The target was a DUF433 domain-containing protein from cyanobacteria (Cyanophyceae), and the sequence used may be just one domain of it. Its binding site combined helices and loops, with a nonpolar patch beside a positively charged arginine. The binder was a nanobody of 118 residues.

Target sequence: MNTQLANSLAEAVSALSLEDFQAFQAALLEHMVRKTPGVAGGHACVRNTRIAVWTLISLAQQGADDEGLVRNFPGLTPFDLLAVRVYYQAHQTEIDGLIASHHSEDAWDAV

Starting nanobody: QVQLVQSGGGLVQAGGSLRLSCAASVRNFRIYVMGWYRQAPGKQRELVADILLDIEIYYADSGKGRFTISRDNAKNTVYLQMNRLKPEDTAVYYCHAELASRPGDEAWGQGTQVTVSS

The two are predicted to dock like this:
């Protein structure tokens, strides 16, 4: 754990103008979702994990709440789930297509 | 920490089938990405298939359409069903587990030889 780095980043972020803070937020959310060749078929995943955005959205549509998702994926944070929802709002066609092609409607009931 | 014990494998004629099994010694099997890798002599280890939960499955092109990965969460076991085997499928197959939310937190099985004769 690098507390000095975390504090330094927080100080820098808190000093930003409104415009620069908004740019920082967009950049941070962009880094929270990544497409990596060879990982989950190249689909959008949370950070550097193997957990695809479409999987989390699909589980949420099947009734999973944030507490259940965090419980089932230790290390997944509420901020990760925010990034996933923001990504989905901006990329609905992509994510809906992946969900439809996988036909996974009962997966949460099995959890 | 995580221990993976593989079974299955062996010698089979081309066109035949084999089922590989891998049992994991973990308390919460569901949160692991389970996978199969293979390594032929003189080649790099390559991903064959992996699975997260029962729904997020990826197959490498080499086995797509012939191989099926599945998991039994009650038995903490992952399977690879390999059909229509070809001589080029001959390799040591390794079971792999990686904690889904923490990349790098991983374990490997001992490996099992699969030999496909023409």
């Amino acid at each position: 754990m690098n507390t000095q780095l975390a504090n330094s980043l927080a100080e820098a972020v808190s000093a930003l103008s409104l415009e620069d803070f908004q740019a920082f937020q967009a950049a941070l959310l962009e880094h929270m979702v990544r497409k990596t060749p060879g990982v989950a078929g190249g689909h959008a995943c949370v950070r550097n994990t193997r957990i695809a955005v479409w999987t989390l959205i699909s589980l949420a549509q099947q009734g999973a709440d944030d507490e259940g998702l965090v419980r089932n994926f230790p290390g997944l944070t509420p901020f990760d789930l925010l990034a996933v929802r923001v990504y989905y709002q901006a990329h609905q066609t992509e994510i809906d297509g992946l969900i439809a092609s996988h036909h996974s409607e009962d997966a949460w009931d099995a959890v | 920490q995580v221990q993976l014990v593989q079974s299955g494998g062996g010698l089979v004629q081309a066109g035949g089938s084999l089922r590989l099994s891998c049992a994991a010694s973990v308390r919460n099997f569901r949160i692991y990405v389970m996978g199969w890798y293979r390594q032929a002599p003189g080649k790099q280890r390559e991903l064959v298939a992996d699975i997260l939960l029962d729904i997020e499955i990826y197959y490498a092109d080499s086995g797509k359409g012939r191989f099926t990965i599945s998991r039994d969460n009650a038995k903490n076991t992952v399977y690879l069903q390999m059909n229509r085997l070809k001589p080029e499928d001959t390799a040591v197959y390794y079971c792999h587990a990686e904690l889904a939310s923490r990349p790098g937190d991983e374990a490997w099985g001992q490996g099992t030889q699969v030999t496909v004769s023409s």

The structures here were computed rather than measured, so every effect on binding should be read as a prediction. Numbering runs sequentially along each chain and follows no antibody scheme. Each candidate was made from, and compared with, the best design so far, called the baseline.

### Candidate 1: I57L

The binder's Ile57, in its second binding loop (CDR2), only grazed target Arg50. In the model, the I57L variant looked like neither a better nor a worse binder than the baseline. Leucine brushed target His102 instead, so the swap probably traded one marginal contact for another. Ile57 stayed.

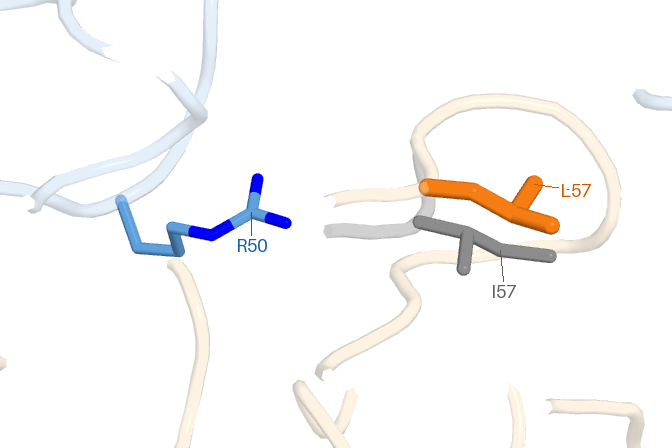
I57L near target Arg50, with the old side chain gray, the new one orange and the target blue. The close-ups each come from a single predicted structure, whose polar contacts are dashed; some don't hold up in repeat predictions, and the text doesn't count them.

### Candidate 2: S101T

Ser101, in the binder's CDR3, lay against target Phe73 and Gly75 and hydrogen-bonded to the backbone of Pro74. In silico, S101T left affinity about unchanged, and it was not kept. Threonine preserved the hydrogen bond and the Gly75 contact, though not the one with Phe73. Both side chains carry a hydroxyl, which may explain why they served about equally.

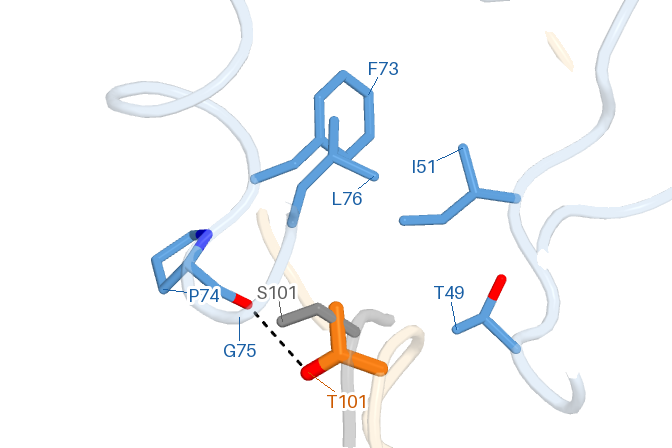
S101T beside target Phe73, Pro74 and Gly75.

### Candidate 3: S101G

S101G removed the same serine's side chain from beside the target's Phe73 to Gly75 loop. Predicted affinity rose relative to the baseline, and the mutation was carried forward.

Glycine made only glancing contacts with target Arg47, Thr49, Ile51, Pro74 and Gly75. Meanwhile target Arg50 gained a hydrogen bond from binder Tyr37 and lost its contacts with binder Glu56, including a salt bridge. These exchanges do not clearly explain the gain. Glycine's small size and backbone freedom may have let CDR3 settle more comfortably.

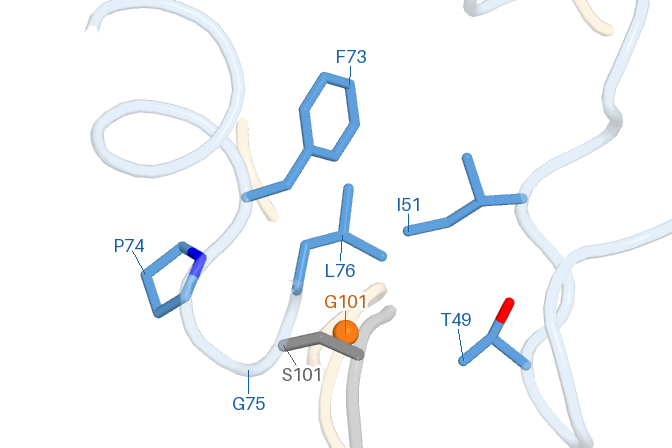
S101G among target Thr49, Ile51, Pro74 and Gly75.

### Candidate 4: L53V

The binder's Leu53, in CDR2, rested on target Leu59 and Phe73. The L53V variant was modelled as a worse binder than the baseline and was dropped. Valine touched target Phe73 and Val111 but no longer Leu59, suggesting that it was too short to fill this nonpolar space.

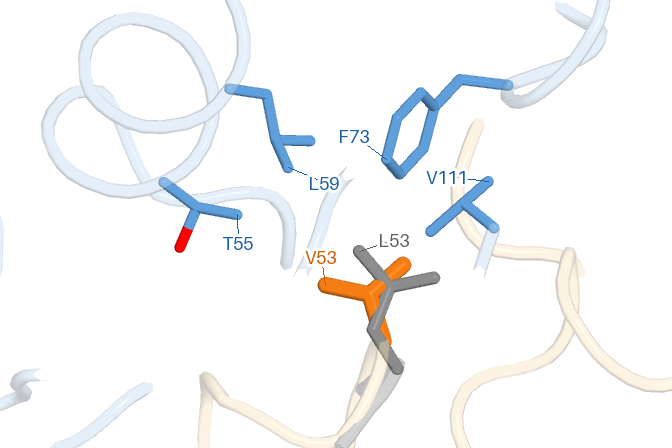
L53V with target Leu59, Phe73 and Val111.

### Candidate 5: I31S and Y58F

I31S replaced a CDR1 isoleucine that leaned on target Pro74, while Y58F removed the hydroxyl from a CDR2 tyrosine lying over target Ala40 and Gly41. In silico, the pair raised affinity, and both joined the baseline.

The new Ser31 hydrogen-bonded to the backbone of target Asn72, the new Phe58 stayed on target Gly41, and binder Arg102 gained contact with target Gly75. A small hydroxyl plausibly suited the loop's polar backbone, but neither mutation was tried alone, so the credit cannot be divided.

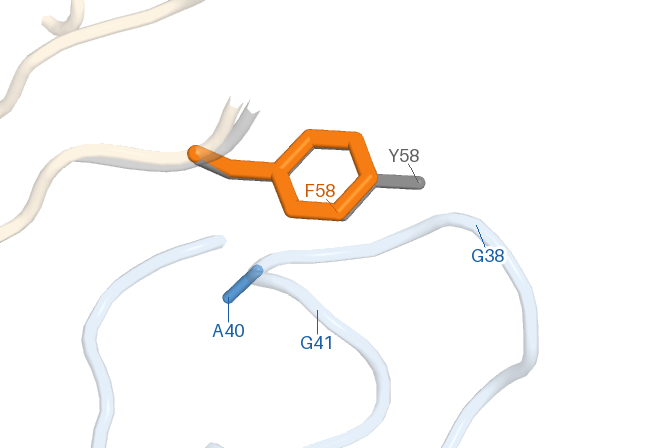
Y58F beside target Gly38, Ala40 and Gly41.

### Candidate 6: R30T

Arg30, in the binder's CDR1, reached the target's C-terminal end, hydrogen-bonding to the backbone of Ala107 and touching Ala110 and Val111. For the R30T variant, computed affinity rose, making it the new baseline.

Threonine kept the Val111 contact and formed two hydrogen bonds with target Asn72, one through its own backbone. It probably helped fasten CDR1 to that asparagine, and a short side chain generally gives up less freedom on binding than a long, flexible one.

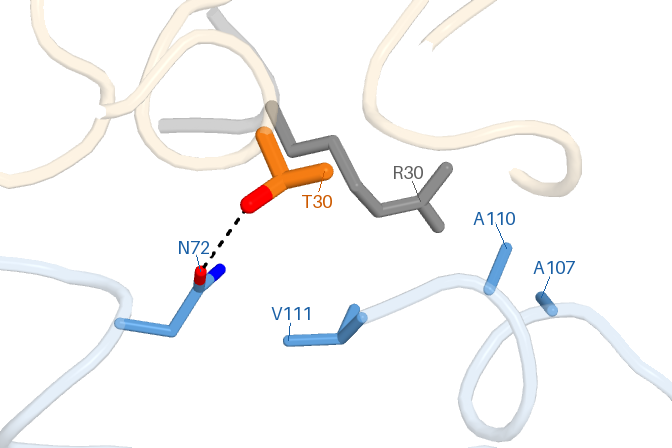
R30T with target Asn72, Ala107, Ala110 and Val111.

### Candidate 7: I57T

I57T put a polar side chain where the binder's Ile57 skimmed target Arg50. The modelled variant looked no better and no worse than the baseline, which stood. Threonine made the same faint contact. Together with I57L, this suggested that position 57 contributed little to the interface.

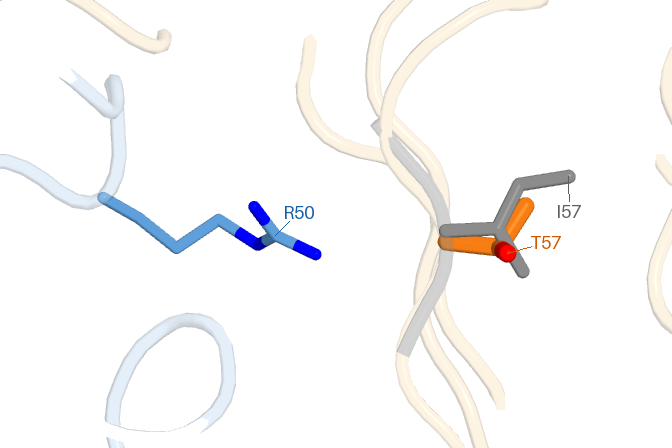
I57T next to target Arg50.

### Candidate 8: V33D and R102L

The binder's Val33 (CDR1) sat against target Arg50, and its Arg102 (CDR3) against target Pro74. Together, V33D and R102L were predicted to lower affinity sharply and were discarded.

The variant could not be placed reliably on the target, leaving no contacts to interpret. Aspartate near arginine can sound attractive, but burying a charge is costly without good pairing geometry. That cost, the loss of the binder's arginine, or both may have been responsible.

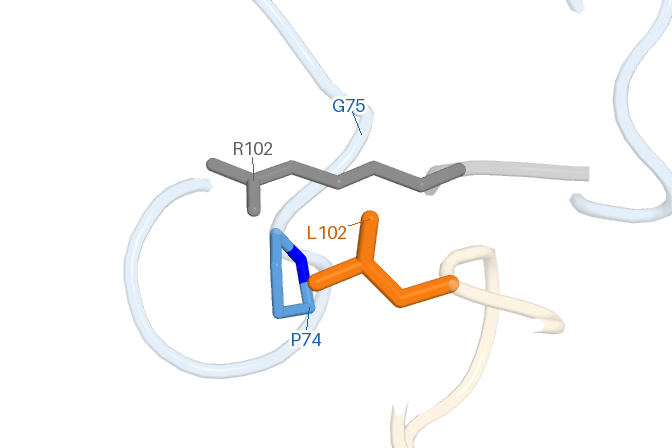
R102L beside target Pro74 and Gly75.

### Candidate 9: I55D

Ile55, in the binder's CDR2, nestled among the target's helical residues Trp54, Thr55, Ser104 and Ala107. For the I55D variant, predicted affinity fell steeply, so isoleucine stayed. No dependable binding arrangement emerged. Aspartate likely removed nonpolar packing while bringing a charge that none of those neighbours could balance.

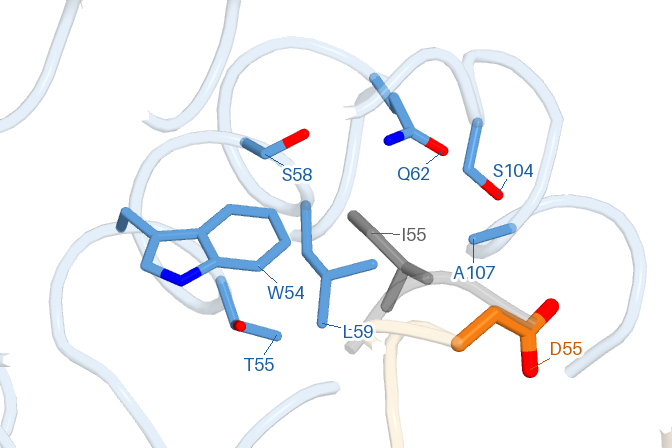
I55D laid onto the earlier design's pose, near target Trp54, Thr55, Ser104 and Ala107.

### Candidate 10: L52Q and F58Q

Two CDR2 residues became glutamine: Leu52, which pressed on target Ile51 and Phe73, and Phe58, which covered target Gly41. In the model, this variant looked like a far worse binder than the baseline and was set aside.

Both glutamines made only slight contact, and backbone hydrogen bonds from binder Thr30 to target Asn72 and from binder Glu56 to target Arg50 disappeared. A few contacts formed elsewhere, apparently without compensating. A polar amide probably suited the Ile51 and Phe73 patch poorly, although this pair could not isolate that effect.

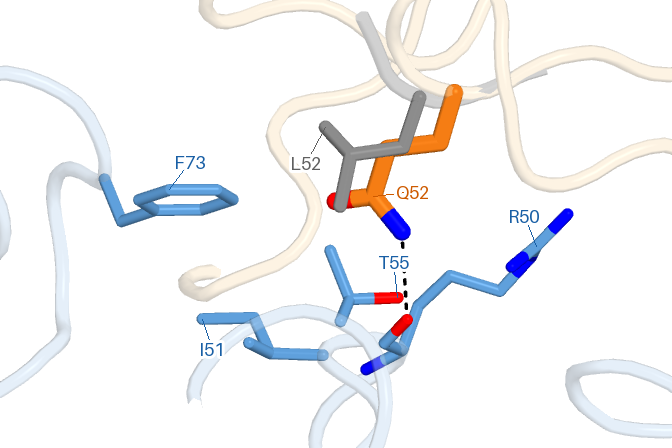
L52Q with target Arg50, Ile51 and Phe73.

### Candidate 11: L53F

L53F enlarged the binder's Leu53, by now in contact with target Leu59, Phe73 and Val111. In silico, it did not appreciably alter affinity, and leucine remained. The ring kept those partners and added target Ala107 and Trp108. There was evidently room for it, but more contact brought no predicted benefit, perhaps because leucine already covered the surface that mattered.

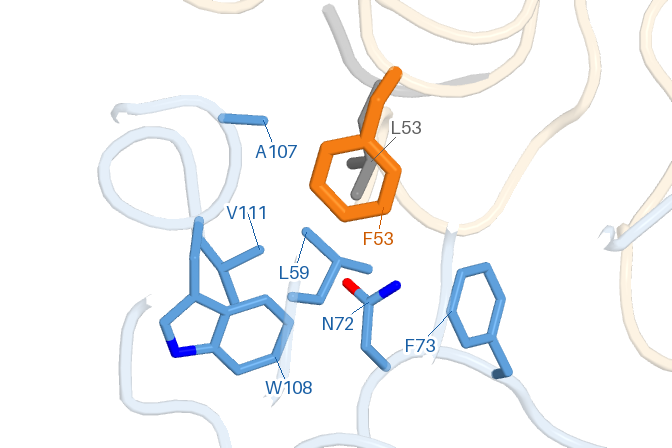
L53F among target Leu59, Phe73, Trp108 and Val111.

### Candidate 12: E56Y and P103E

The binder's Glu56, in CDR2, formed a salt bridge and a backbone hydrogen bond with target Arg50. It also hydrogen-bonded to the target's Thr55 and Ala52 backbone and lay against Trp54. Binder Pro103, in CDR3, touched target Asn48 and Thr49. With E56Y and P103E, computed affinity dropped far below the baseline, and neither was kept.

The complex was too uncertain to read. Tyrosine probably could not reproduce the carboxylate's polar network, though replacing a rigid proline may also have unsettled CDR3.

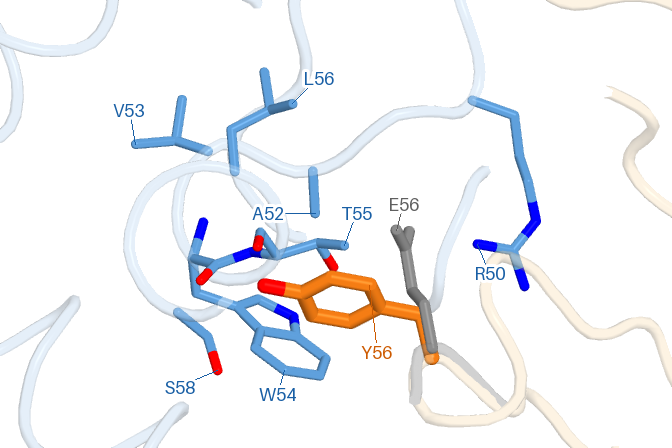
E56Y laid onto the earlier design's pose, near target Arg50, Ala52, Trp54 and Thr55.

### Candidate 13: L52T

L52T changed only the binder leucine that spanned target Ile51 and Phe73. The variant was predicted to be a much poorer binder and was rejected. It had no trustworthy placement on the target. Threonine is shorter and more polar than leucine, and presumably could not cover the patch.

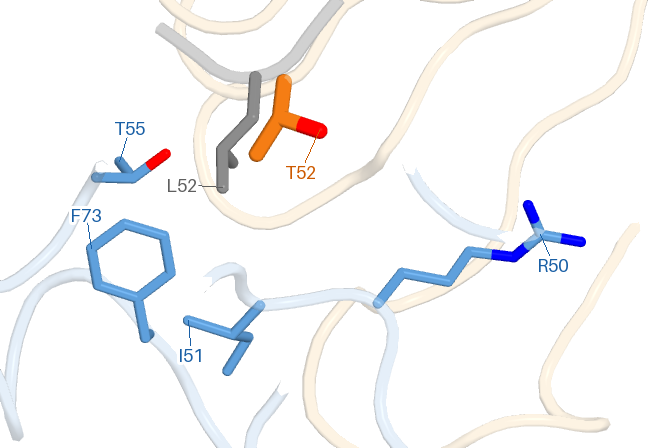
L52T beside target Ile51 and Phe73.

### Candidate 14: L52Y and I55Y

Tyrosines replaced binder Leu52, on target Ile51 and Phe73, and binder Ile55, on target Trp54, Thr55, Ser104 and Ala107. In silico, the two mutations lowered affinity greatly, and the baseline stood.

The new Tyr52 touched target Arg50 and Ile51 but missed Phe73, and the new Tyr55 retained only target Trp54. Binder Thr30 also lost its hold on target Asn72 and Val111. One or both rings may have been too bulky, shifting the nanobody enough to disturb CDR1.

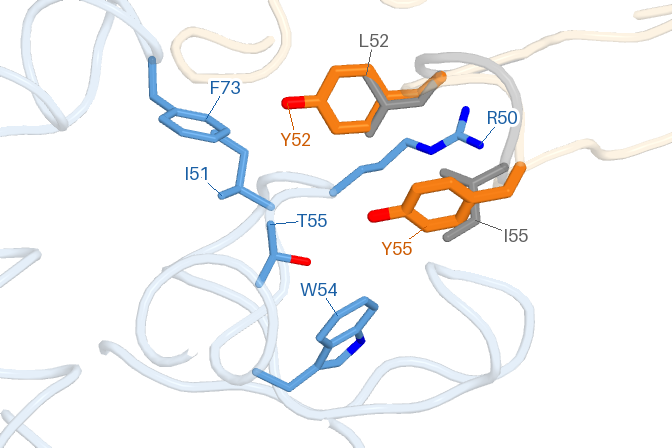
L52Y and I55Y near target Arg50, Ile51, Trp54 and Phe73, with the old binder laid onto the new pose.

### Candidate 15: F58S

F58S removed the binder ring that lay over target Gly41. Predicted affinity stayed level, and phenylalanine was retained. Serine hydrogen-bonded to target Arg50 instead. Either that bond offset the lost packing or the position mattered little; in both cases the ring appeared dispensable.

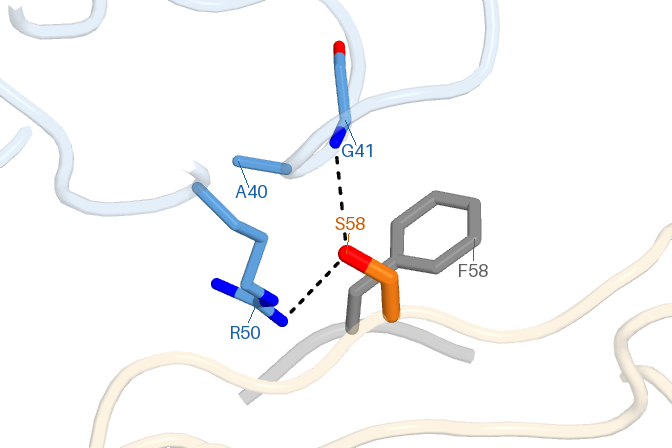
F58S with target Ala40, Gly41 and Arg50.

### Candidate 16: R102Y

The binder's Arg102 rested on target Pro74. The R102Y variant looked like a weaker binder in the model and was not adopted. Tyrosine touched both Pro74 and Gly75 of the target, while binder Asp50 stopped packing against target Arg50. That loss or the removed positive charge might have mattered, but the contacts offer no clear explanation.

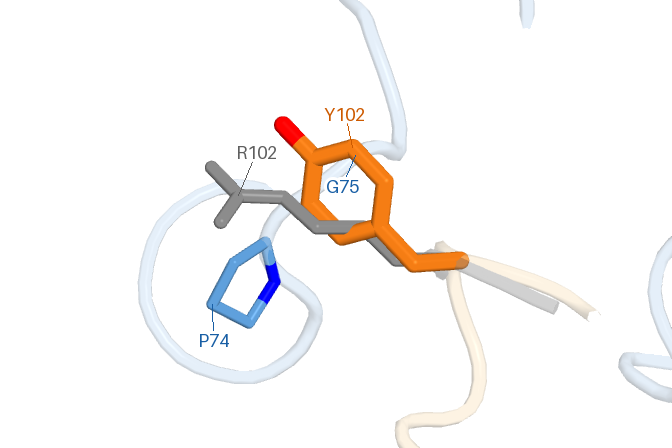
R102Y beside target Pro74 and Gly75.

### Candidate 17: L52P

L52P placed proline where the binder's leucine met target Ile51 and Phe73. It was predicted to cut affinity severely and was discarded. No reliable complex was obtained. Proline lacks leucine's reach and restricts the backbone, so it may have both uncovered the patch and distorted CDR2.

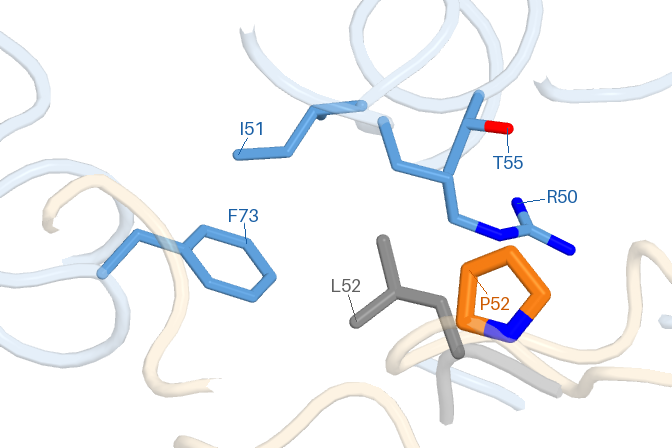
L52P laid onto the earlier design's pose, near target Ile51 and Phe73.

### Candidate 18: G101F

The binder's Gly101 lay in light contact with target Arg47, Thr49, Ile51 and Pro74 through Leu76. For the G101F variant, computed affinity fell a long way, and glycine stayed. The binding geometry was unresolved. A space that accepted serine or threonine and favored glycine was probably too tight for a ring.

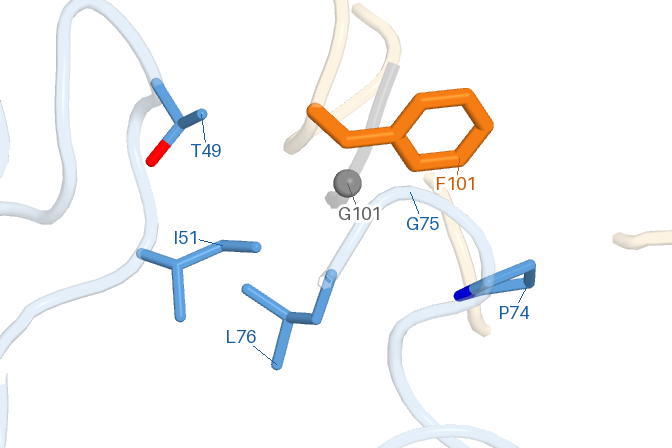
G101F among target Thr49, Ile51, Pro74, Gly75 and Leu76.

### Candidate 19: T30W

The binder's Thr30 hydrogen-bonded to target Asn72 and touched Val111. The T30W variant was modelled as a worse binder than the baseline and was dropped.

Tryptophan still touched Val111 and bonded to the Asn72 backbone, but the original bonds from binder Thr30 and Ser31 were gone. Contacts around target Arg50 also rearranged, including a new salt bridge from binder Glu98. The large ring likely disrupted the close fit of CDR1.

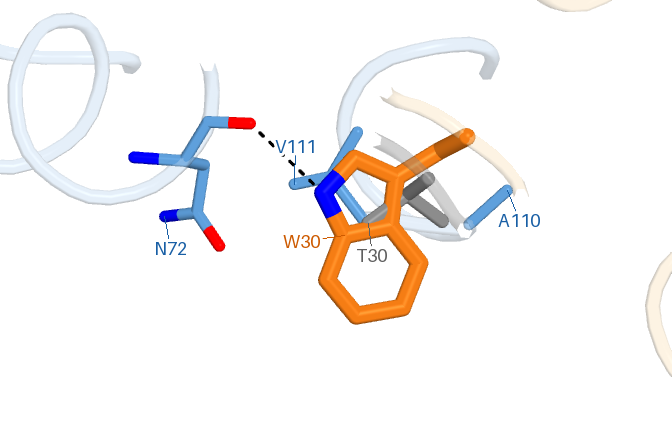
T30W with target Asn72, Ala110 and Val111.

### The best design and what the predictions favored

Candidate 6 was the best overall. It carried R30T, I31S, Y58F and S101G, had a confidently modelled interface, and was predicted to bind far better than the starting nanobody.

Final sequence: QVQLVQSGGGLVQAGGSLRLSCAASVRNFTSYVMGWYRQAPGKQRELVADILLDIEIFYADSGKGRFTISRDNAKNTVYLQMNRLKPEDTAVYYCHAELAGRPGDEAWGQGTQVTVSS

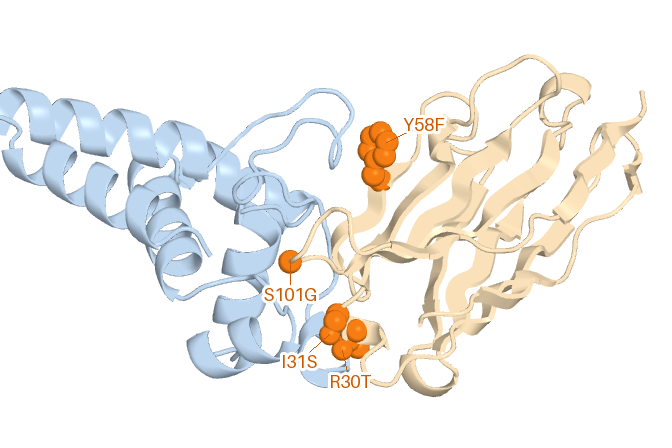
The final complex, with the target pale blue, the binder pale orange and side chains that differ from the start as orange spheres.

The predictions favored a nonpolar core in the binder's CDR2: leucine at 52 on target Ile51 and Phe73, leucine or phenylalanine at 53 to reach target Leu59, and isoleucine at 55 against target Trp54 and Ala107. Beside this core, binder Val33, Asp50 and Glu56 surrounded target Arg50, with both acids forming salt bridges. That arrangement seemed worth preserving, although none of the three was mutated alone.

In the other loops, the predictions preferred small residues at the binder's positions 30, 31 and 101. Thr30 and Ser31 hydrogen-bonded to target Asn72, though serine's own benefit was never isolated, and Gly101 sat close to the target's loops. Binder position 102 did better with arginine than tyrosine, while 57 and 58 tolerated the single changes tried.

The predictions argued against replacing the binder's Leu52, shortening its Leu53, putting a negative charge at 55, or adding large rings at 30 and 101.